# Shaping a minibinder for a RelE/StbE family toxin

The surface this binder covers is a helical stretch near the target's N-terminus, with acidic side chains at one end, nonpolar ones in the middle and lysines at the other end. The target is an addiction module toxin of the RelE/StbE family, from the endosymbiont GvMRE of Glomus versiforme.

Target sequence: MYKVEWKDEALEGLAEIGLAGKKIKDRVETHLVKNPTGLGKPLKGDNFKGLWKYRCFDKYRVIYQVLKTRLIITVVEAGLRKDIYRKLGRKF

Starting 65-residue binder: MSLVEEFRKMVEDVNGDESSLRLLKELKKAIKEARREGGDKEEMEELVGAFWDLLEKIEERRRRQ

Folding the sequences together gives this model.
């Protein structure tokens, strides 16, 4: 079972979308942890190498890294599908 | 009393829509500041939790009408 670490930007992103963010956090911590590489998909593009995306409740995305050797999921960003690449661009 | 404990007490005690919206604004500000400082991870999670608790309280109050 994976352990979830949340970057501050990801937590702020969850807060920005209100109560939906609470449901997303719960789903990541109870569901995604069971199979992060089966339930998510790798991001395309060299700028996003090593990042994964998880589709949650259709219009939301959670962007994360998977460290299999330590069984850690690090969530780096979360928010609306339409905003997620713009938010990632500000980081990379 | 820590910042998080102060906010949790304020969320528990708040009564009325105007006070609740003001507190929501204060919590949003605290969350932004905690992110900028890159400080205690537990603090950030607890601030966001208190923010959600306040949102639930506001939603519940409005359903009672």
């Amino acid at each position: 079972m994976y352990k979830v670490e949340w970057k501050d930007e990801a937590l702020e992103g969850l807060a920005e979308i209100g109560l939906a963010g609470k449901k997303i956090k719960d789903r990541v911590e109870t569901h995604l942890v069971k199979n992060p590489t089966g339930l998510g998909k790798p991001l395309k593009g060299d700028n996003f190498k090593g990042l994964w995306k998880y589709r949650c409740f259709d219009k939301y995305r959670v962007i994360y890294q998977v460290l299999k050797t330590r069984l850690i999921i690090t969530v780096v960003e979360a928010g609306l599908r339409k905003d997620i690449y713009r938010k990632l661009g500000r980081k990379f | 009393m820590s910042l998080v404990e102060e906010f949790r007490k304020m969320v528990e005690d708040v009564n009325g829509d105007e006070s609740s919206l003001r507190l929501l604004k204060e919590l949003k500000k605290a969350i932004k500041e905690a992110r900028r400082e890159g400080g205690d991870k537990e603090e950030m999670e607890e601030l966001v939790g208190a923010f959600w608790d306040l949102l639930e309280k506001i939603e519940e109050r409005r359903r009672r009408q």

All structures here are predictions, and effects on binding are judged from those models without any measurement.

The binder's second helix faces the target's acidic Asp8, Glu9 and Glu12. Its third helix runs along target Leu11, Ala15 and Leu19 to Lys22 and Lys25. Each candidate carries one or more binder mutations and is compared with the template, the best design so far.

## 1. What does Trp52Phe do?

Trp52Phe is predicted to destabilize the complex. The binder's tryptophan lies against target Leu14, Leu19, Gly21, Lys22 and Lys25 and hydrogen-bonds to the Gly18 backbone. Phenylalanine picks up Ala15 but loses Leu19, Lys25 and the hydrogen bond, probably because its ring is smaller and has no NH donor.

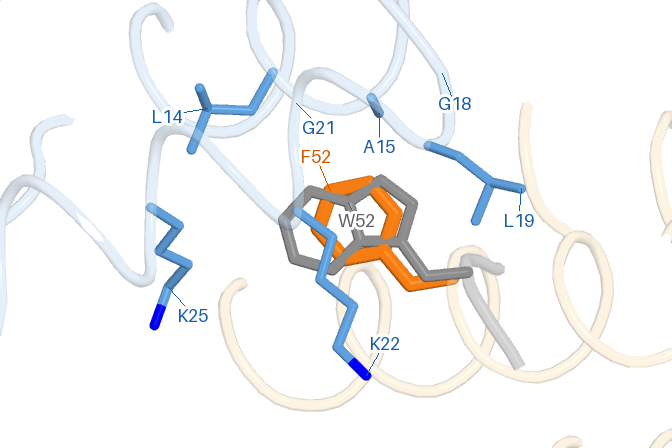
Trp52Phe near target Leu14, Gly18, Leu19 and Lys22, with the old side chain gray, the new one orange and target residues blue. Here and below, any dashes link polar atoms that lie close in one sampled model; the text counts only contacts that most of the models share.

## 2. How does Glu45Asp fare?

Glu45Asp ranks far worse. In the template, the binder's glutamate rests against target Leu11, whereas the candidate cannot be placed reliably. Aspartate is one methylene shorter, so it may offer the leucine less hydrocarbon and bring charge too close.

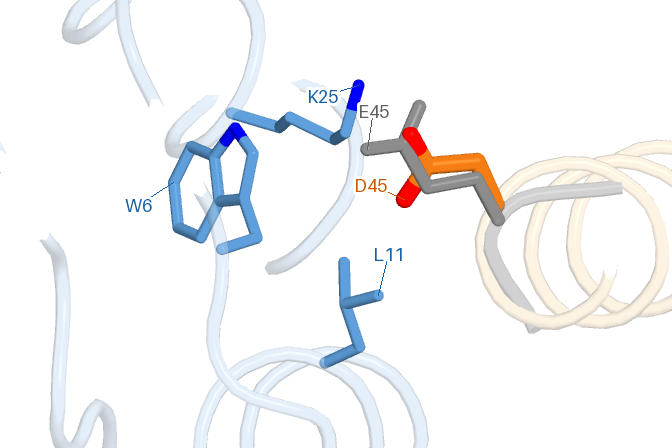
Glu45Asp overlaid on the template's pose, with target Trp6, Leu11 and Lys25.

## 3. What comes of Lys32Arg/Trp52Phe?

Lys32Arg/Trp52Phe is computed to be unfavorable. Binder position 32 only grazes target Glu12 with either side chain. Phe52 again gives up target Leu19, Lys25 and the Gly18 hydrogen bond, and the result resembles that of Trp52Phe alone.

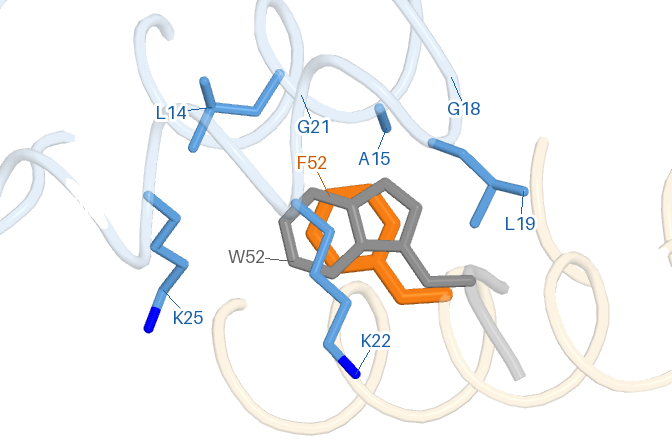
Trp52Phe with target Leu14, Gly18, Leu19, Lys22 and Lys25.

## 4. What is the effect of Trp52Thr/Asp53Tyr?

With Trp52Thr/Asp53Tyr, the modelled interface deteriorates sharply. No dependable binding arrangement emerges. Threonine is probably too small to span the target from Leu14 to Lys25, but a bulky tyrosine also replaces an aspartate at the edge of target Lys22, and the effects cannot be separated.

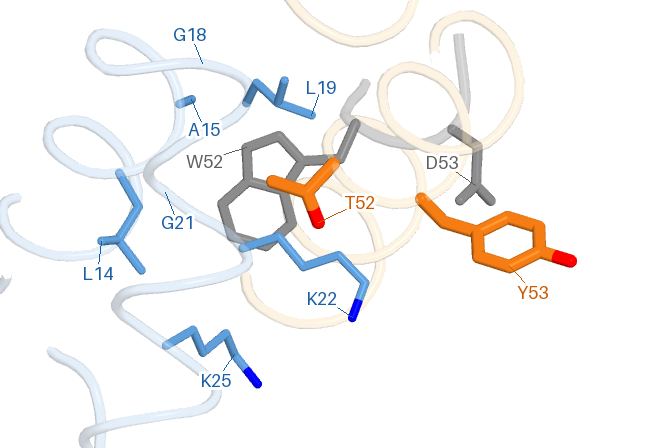
Trp52Thr/Asp53Tyr with target Leu14, Leu19, Lys22 and Lys25.

## 5. Does Glu45Arg change the ranking?

Glu45Arg ranks about level with the template, which is kept. Arginine makes only slight contact with target Leu11, where glutamate sat more firmly. Since charge reversal is tolerated and shortening to aspartate is not, side-chain length may matter more than charge here.

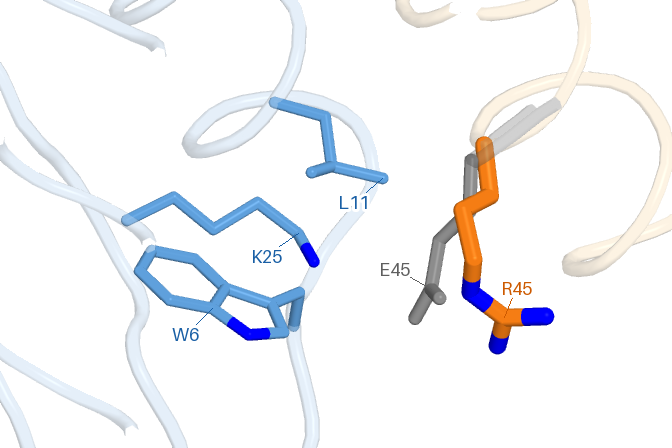
Glu45Arg with target Trp6, Leu11 and Lys25.

## 6. How does Arg35Lys compare?

Arg35Lys leaves predicted binding essentially unchanged and is not adopted. The binder's arginine meets target Asp8, Glu9 and Glu12, forming a salt bridge with Glu12. Lysine keeps these contacts and also pairs with Glu9, so either positive side chain seems to suit this acidic patch.

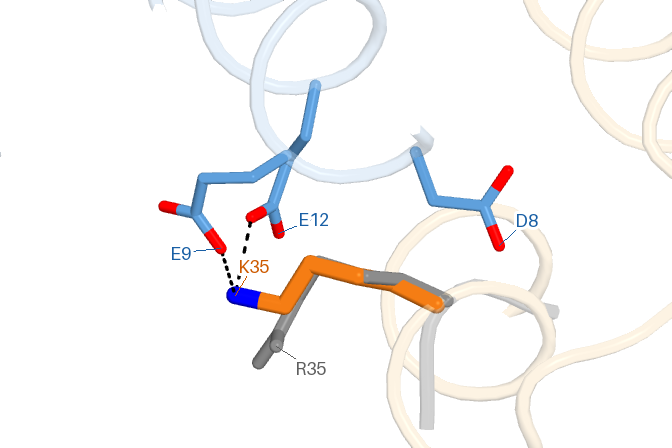
Arg35Lys with target Asp8, Glu9 and Glu12.

## 7. What does Lys32Arg do alone?

Lys32Arg is computed to be roughly neutral, and the template stays. Both side chains sit at the rim of the interface, just brushing target Glu12. The swap preserves the positive charge and creates no new contact.

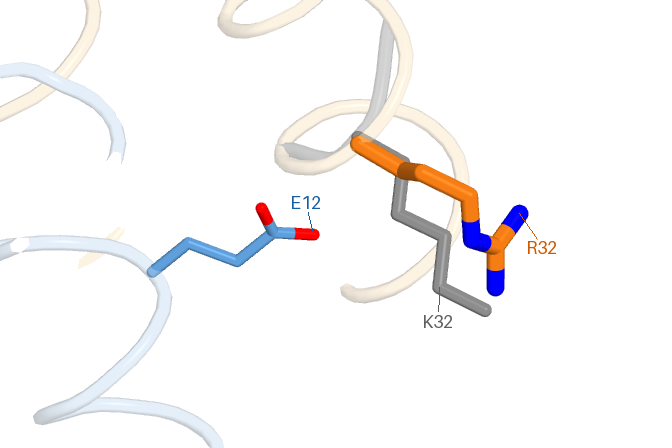
Lys32Arg beside target Glu12.

## 8. What happens with Ile31His/Trp52Tyr?

Ile31His/Trp52Tyr is predicted to destabilize the complex severely. The binder's position becomes uncertain. Histidine puts a polar ring where isoleucine leaned on target Glu12, while tyrosine's hydroxyl may be misplaced for the bond tryptophan made to target Gly18. Either mutation, or both, could be responsible.

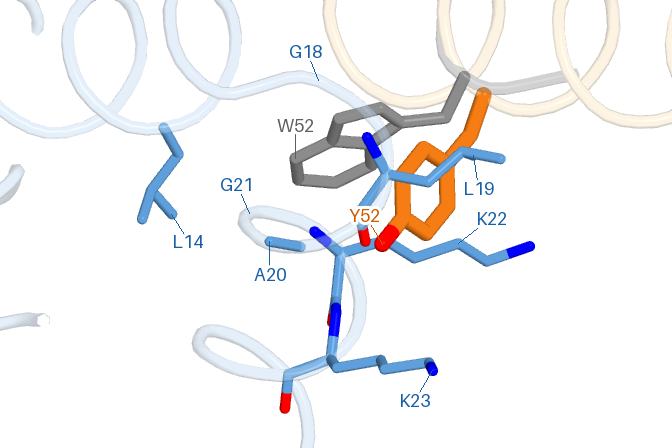
Trp52Tyr overlaid on the template's pose, with target Leu14, Gly18, Leu19 and Lys22.

## 9. Where does Leu55Phe rank?

Leu55Phe falls far below the template. The binder's leucine nestles against target Gly18 and Leu19, but with phenylalanine the prediction finds no trustworthy fit. A larger, rigid ring may crowd a spot so close to the target's backbone.

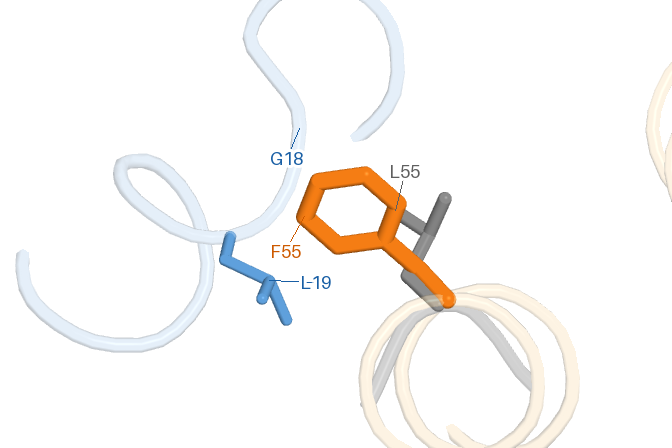
Leu55Phe overlaid on the template's pose, with target Gly18 and Leu19.

## 10. What follows from Lys32Met?

Lys32Met is predicted to diminish binding greatly. Methionine skims target Glu12 just as lysine did, so the contacts do not explain the drop. Because arginine is tolerated here, a positive charge near the target's acidic patch may help even without a salt bridge.

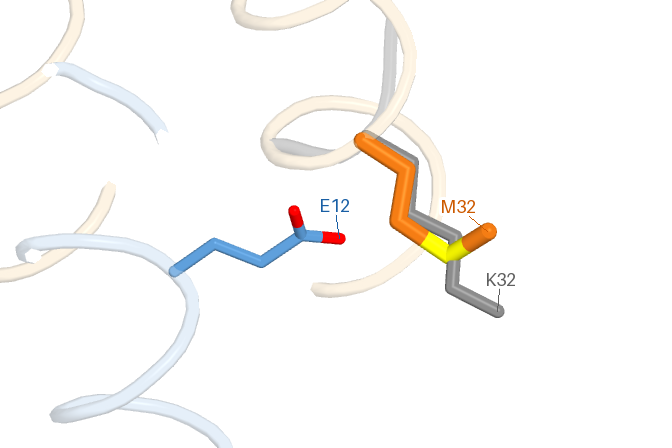
Lys32Met beside target Glu12.

## 11. Does Asp53Ser make a difference?

Asp53Ser leaves the modelled interface about as good as before and is not carried forward. The binder's aspartate has only marginal contact with target Lys22, and serine has no consistent partner. This position appears to contribute little.

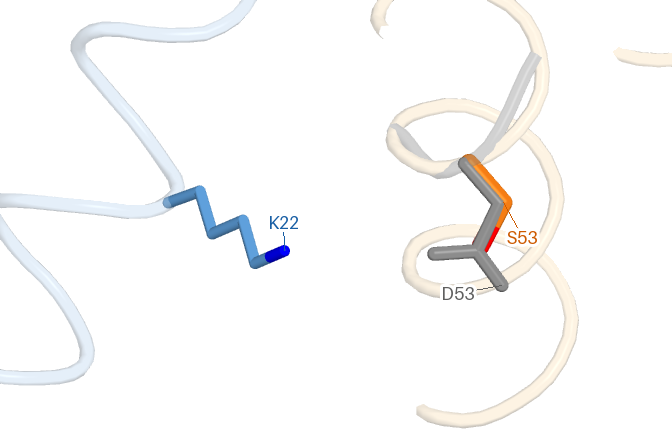
Asp53Ser beside target Lys22.

## 12. How does Lys32Arg/Phe51Val fare?

With Lys32Arg/Phe51Val, the modelled interface improves, and this candidate becomes the template. Arg32 remains peripheral to target Glu12, and Val51 only grazes target Ala15, which phenylalanine pressed against. Elsewhere, binder Lys41 trades its contact with target Glu5 for a hydrogen bond to the Trp6 backbone.

The smaller valine may let the helices settle differently. Lys32Arg alone was neutral, which points toward Phe51Val, but valine is never tested alone and the pair may act together.

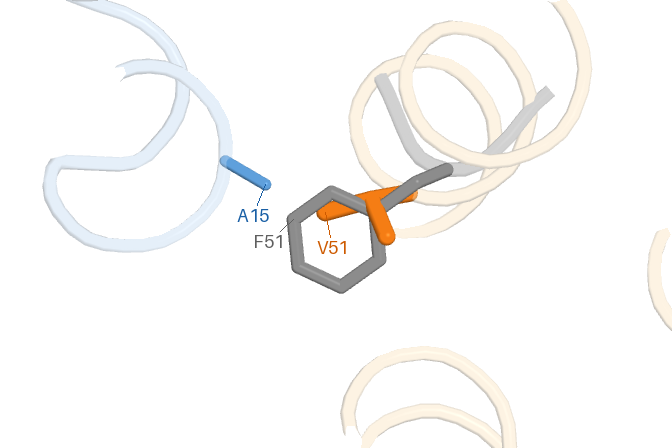
Phe51Val beside target Ala15.

## 13. What does Lys28Leu/Trp52Phe do?

Lys28Leu/Trp52Phe is computed to be strongly unfavorable. The binder's Lys28 lies at the fringe of target Ala15 and Glu16; leucine sits more firmly on Ala15 but leaves Glu16 and removes a positive charge. Phe52 touches target Gly18 without a hydrogen bond and misses Leu19 and Lys25. This candidate alone cannot apportion the loss.

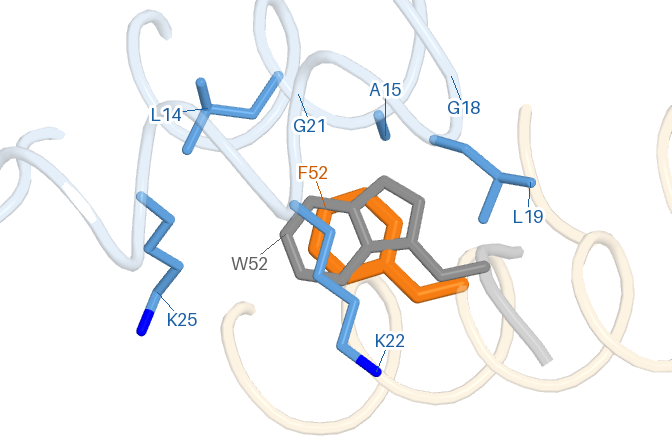
Trp52Phe with target Leu14, Gly18, Leu19, Lys22 and Lys25.

## 14. How does Trp52Phe behave on this template?

Trp52Phe ranks worse than the template. Phenylalanine contacts target Leu14, Gly18, Gly21 and Lys22, again without tryptophan's hydrogen bond or full reach. The drop is smaller than in candidate 13, suggesting that Lys28Leu adds a cost there, perhaps by removing the charge near target Glu16.

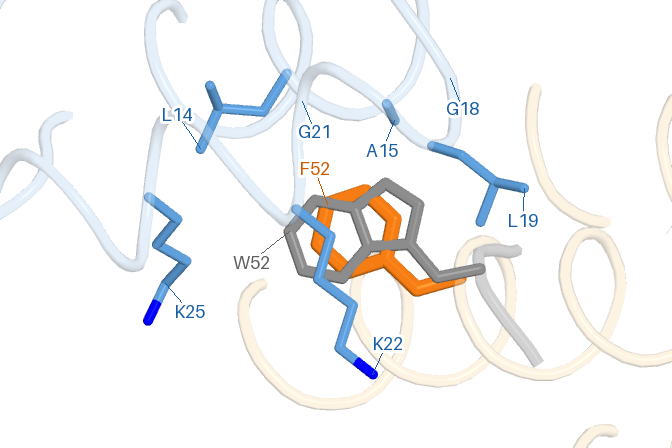
Trp52Phe amid target Leu14, Gly18, Gly21 and Lys22.

## 15. What comes of Asp13Asn/Trp52Phe?

Asp13Asn/Trp52Phe is predicted to diminish binding. Position 13, in the binder's first helix, has no lasting target contact before or after. Phe52 retains only target Leu14, Gly21 and Lys22, and binder Lys41 loses its hydrogen bond to target Trp6. The outcome is in line with Trp52Phe alone.

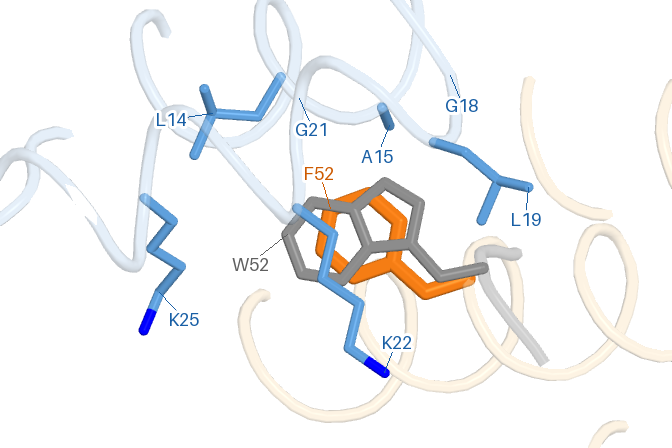
Trp52Phe near target Leu14, Gly21 and Lys22.

## 16. What is the effect of Arg35Met?

Under Arg35Met, the modelled interface deteriorates greatly. Methionine still reaches target Asp8, Glu9 and Glu12, but cannot form the salt bridges that this template's arginine makes with both glutamates. Binder Lys41's hydrogen bond also disappears. Since lysine was tolerated at position 35, positive charge is the likely requirement.

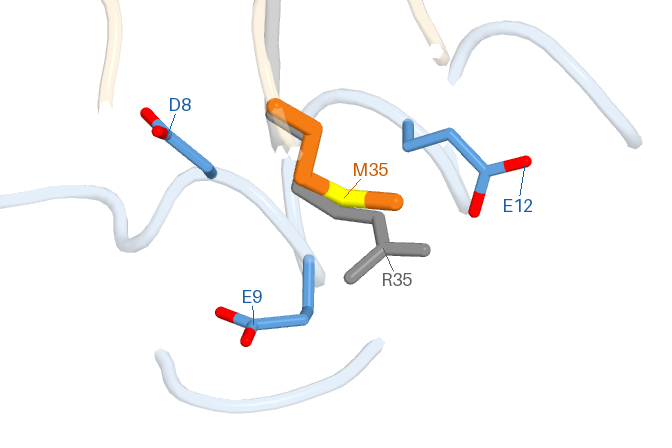
Arg35Met with target Asp8, Glu9 and Glu12.

## 17. What happens with Lys41Ile?

Lys41Ile is predicted to stabilize the complex, and it joins the template. The binder's lysine hydrogen-bonded to the backbone of target Trp6; isoleucine instead lies against target Lys7, Asp8 and Leu11. Extending the nonpolar cover around Leu11 plausibly outweighs a polar contact that came and went among earlier candidates.

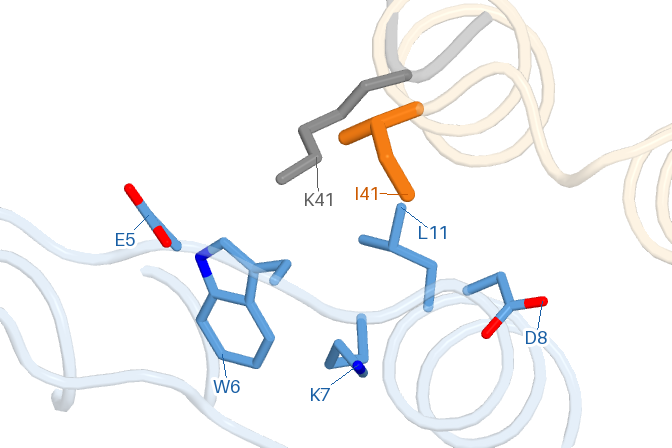
Lys41Ile with target Trp6, Lys7, Asp8 and Leu11.

## 18. How does Lys28Leu/Glu45Arg compare?

Lys28Leu/Glu45Arg ranks far worse than the template. The models give no clear placement, so new contacts cannot be read. The mutations alter side chains facing target Ala15 and Glu16, and target Leu11, respectively. Glu45Arg was neutral on the starting design, which casts suspicion on Lys28Leu without isolating it.

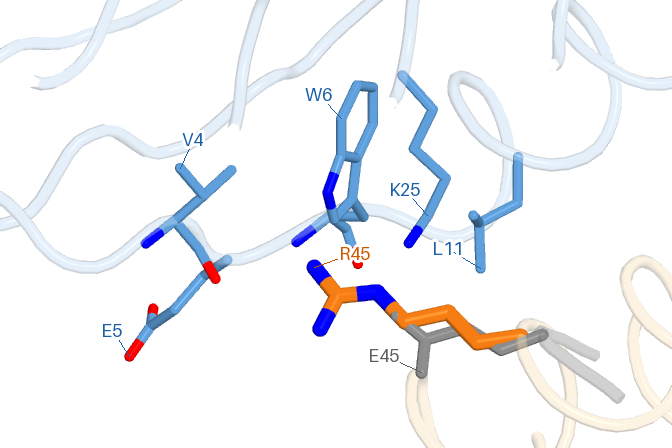
Glu45Arg overlaid on the template's pose, with target Trp6, Leu11 and Lys25.

## 19. What does Glu6Arg/Glu56Gln do?

Glu6Arg/Glu56Gln is computed to be highly unfavorable. The complex has no well-defined arrangement. In the template, binder Glu56 touches target Leu19 and forms a salt bridge with Lys22, which neutral glutamine cannot reproduce. Binder Glu6 has no regular target contact, but reversing its charge could act indirectly, so the cause remains open.

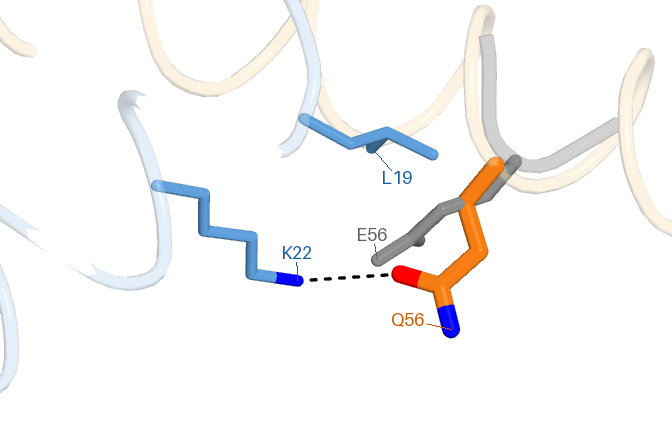
Glu56Gln with target Leu19 and Lys22.

## What this target wants from a binder

The best design is candidate 17, carrying Lys32Arg/Lys41Ile/Phe51Val. It ranks better than the start, and its interface is predicted with confidence.

Final binder sequence: MSLVEEFRKMVEDVNGDESSLRLLKELKKAIREARREGGDIEEMEELVGAVWDLLEKIEERRRRQ

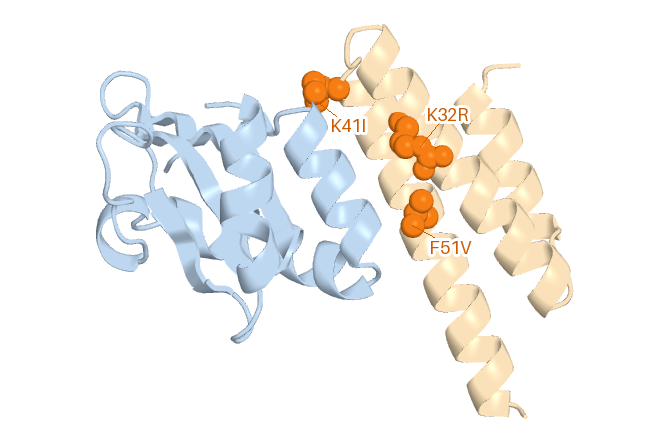
The whole final complex, with the target pale blue, the binder pale orange and the side chains that differ from the start as orange spheres.

The predictions favor tryptophan at binder position 52, where it spans the target from Leu14 to Lys25 and donates a hydrogen bond to the Gly18 backbone. Beside it, they favor leucine over phenylalanine at 55. Binder Glu56 pairs with target Lys22 and seems worth keeping, though it is never mutated alone.

Around target Leu11, the models favor isoleucine at binder position 41 and a long side chain at 45. Binder Met44 and Val48 complete this nonpolar cover but are untested. Opposite target Ala15, the smaller Val51 is favored in combination with Arg32.

Facing the target's acidic patch, the predictions favor arginine or lysine at binder positions 35 and 32, with Ile31 resting against target Glu12. They argue against methionine at 32 or 35, aspartate at 45, phenylalanine at 55 and replacing Trp52, and, less certainly, against leucine in place of Lys28.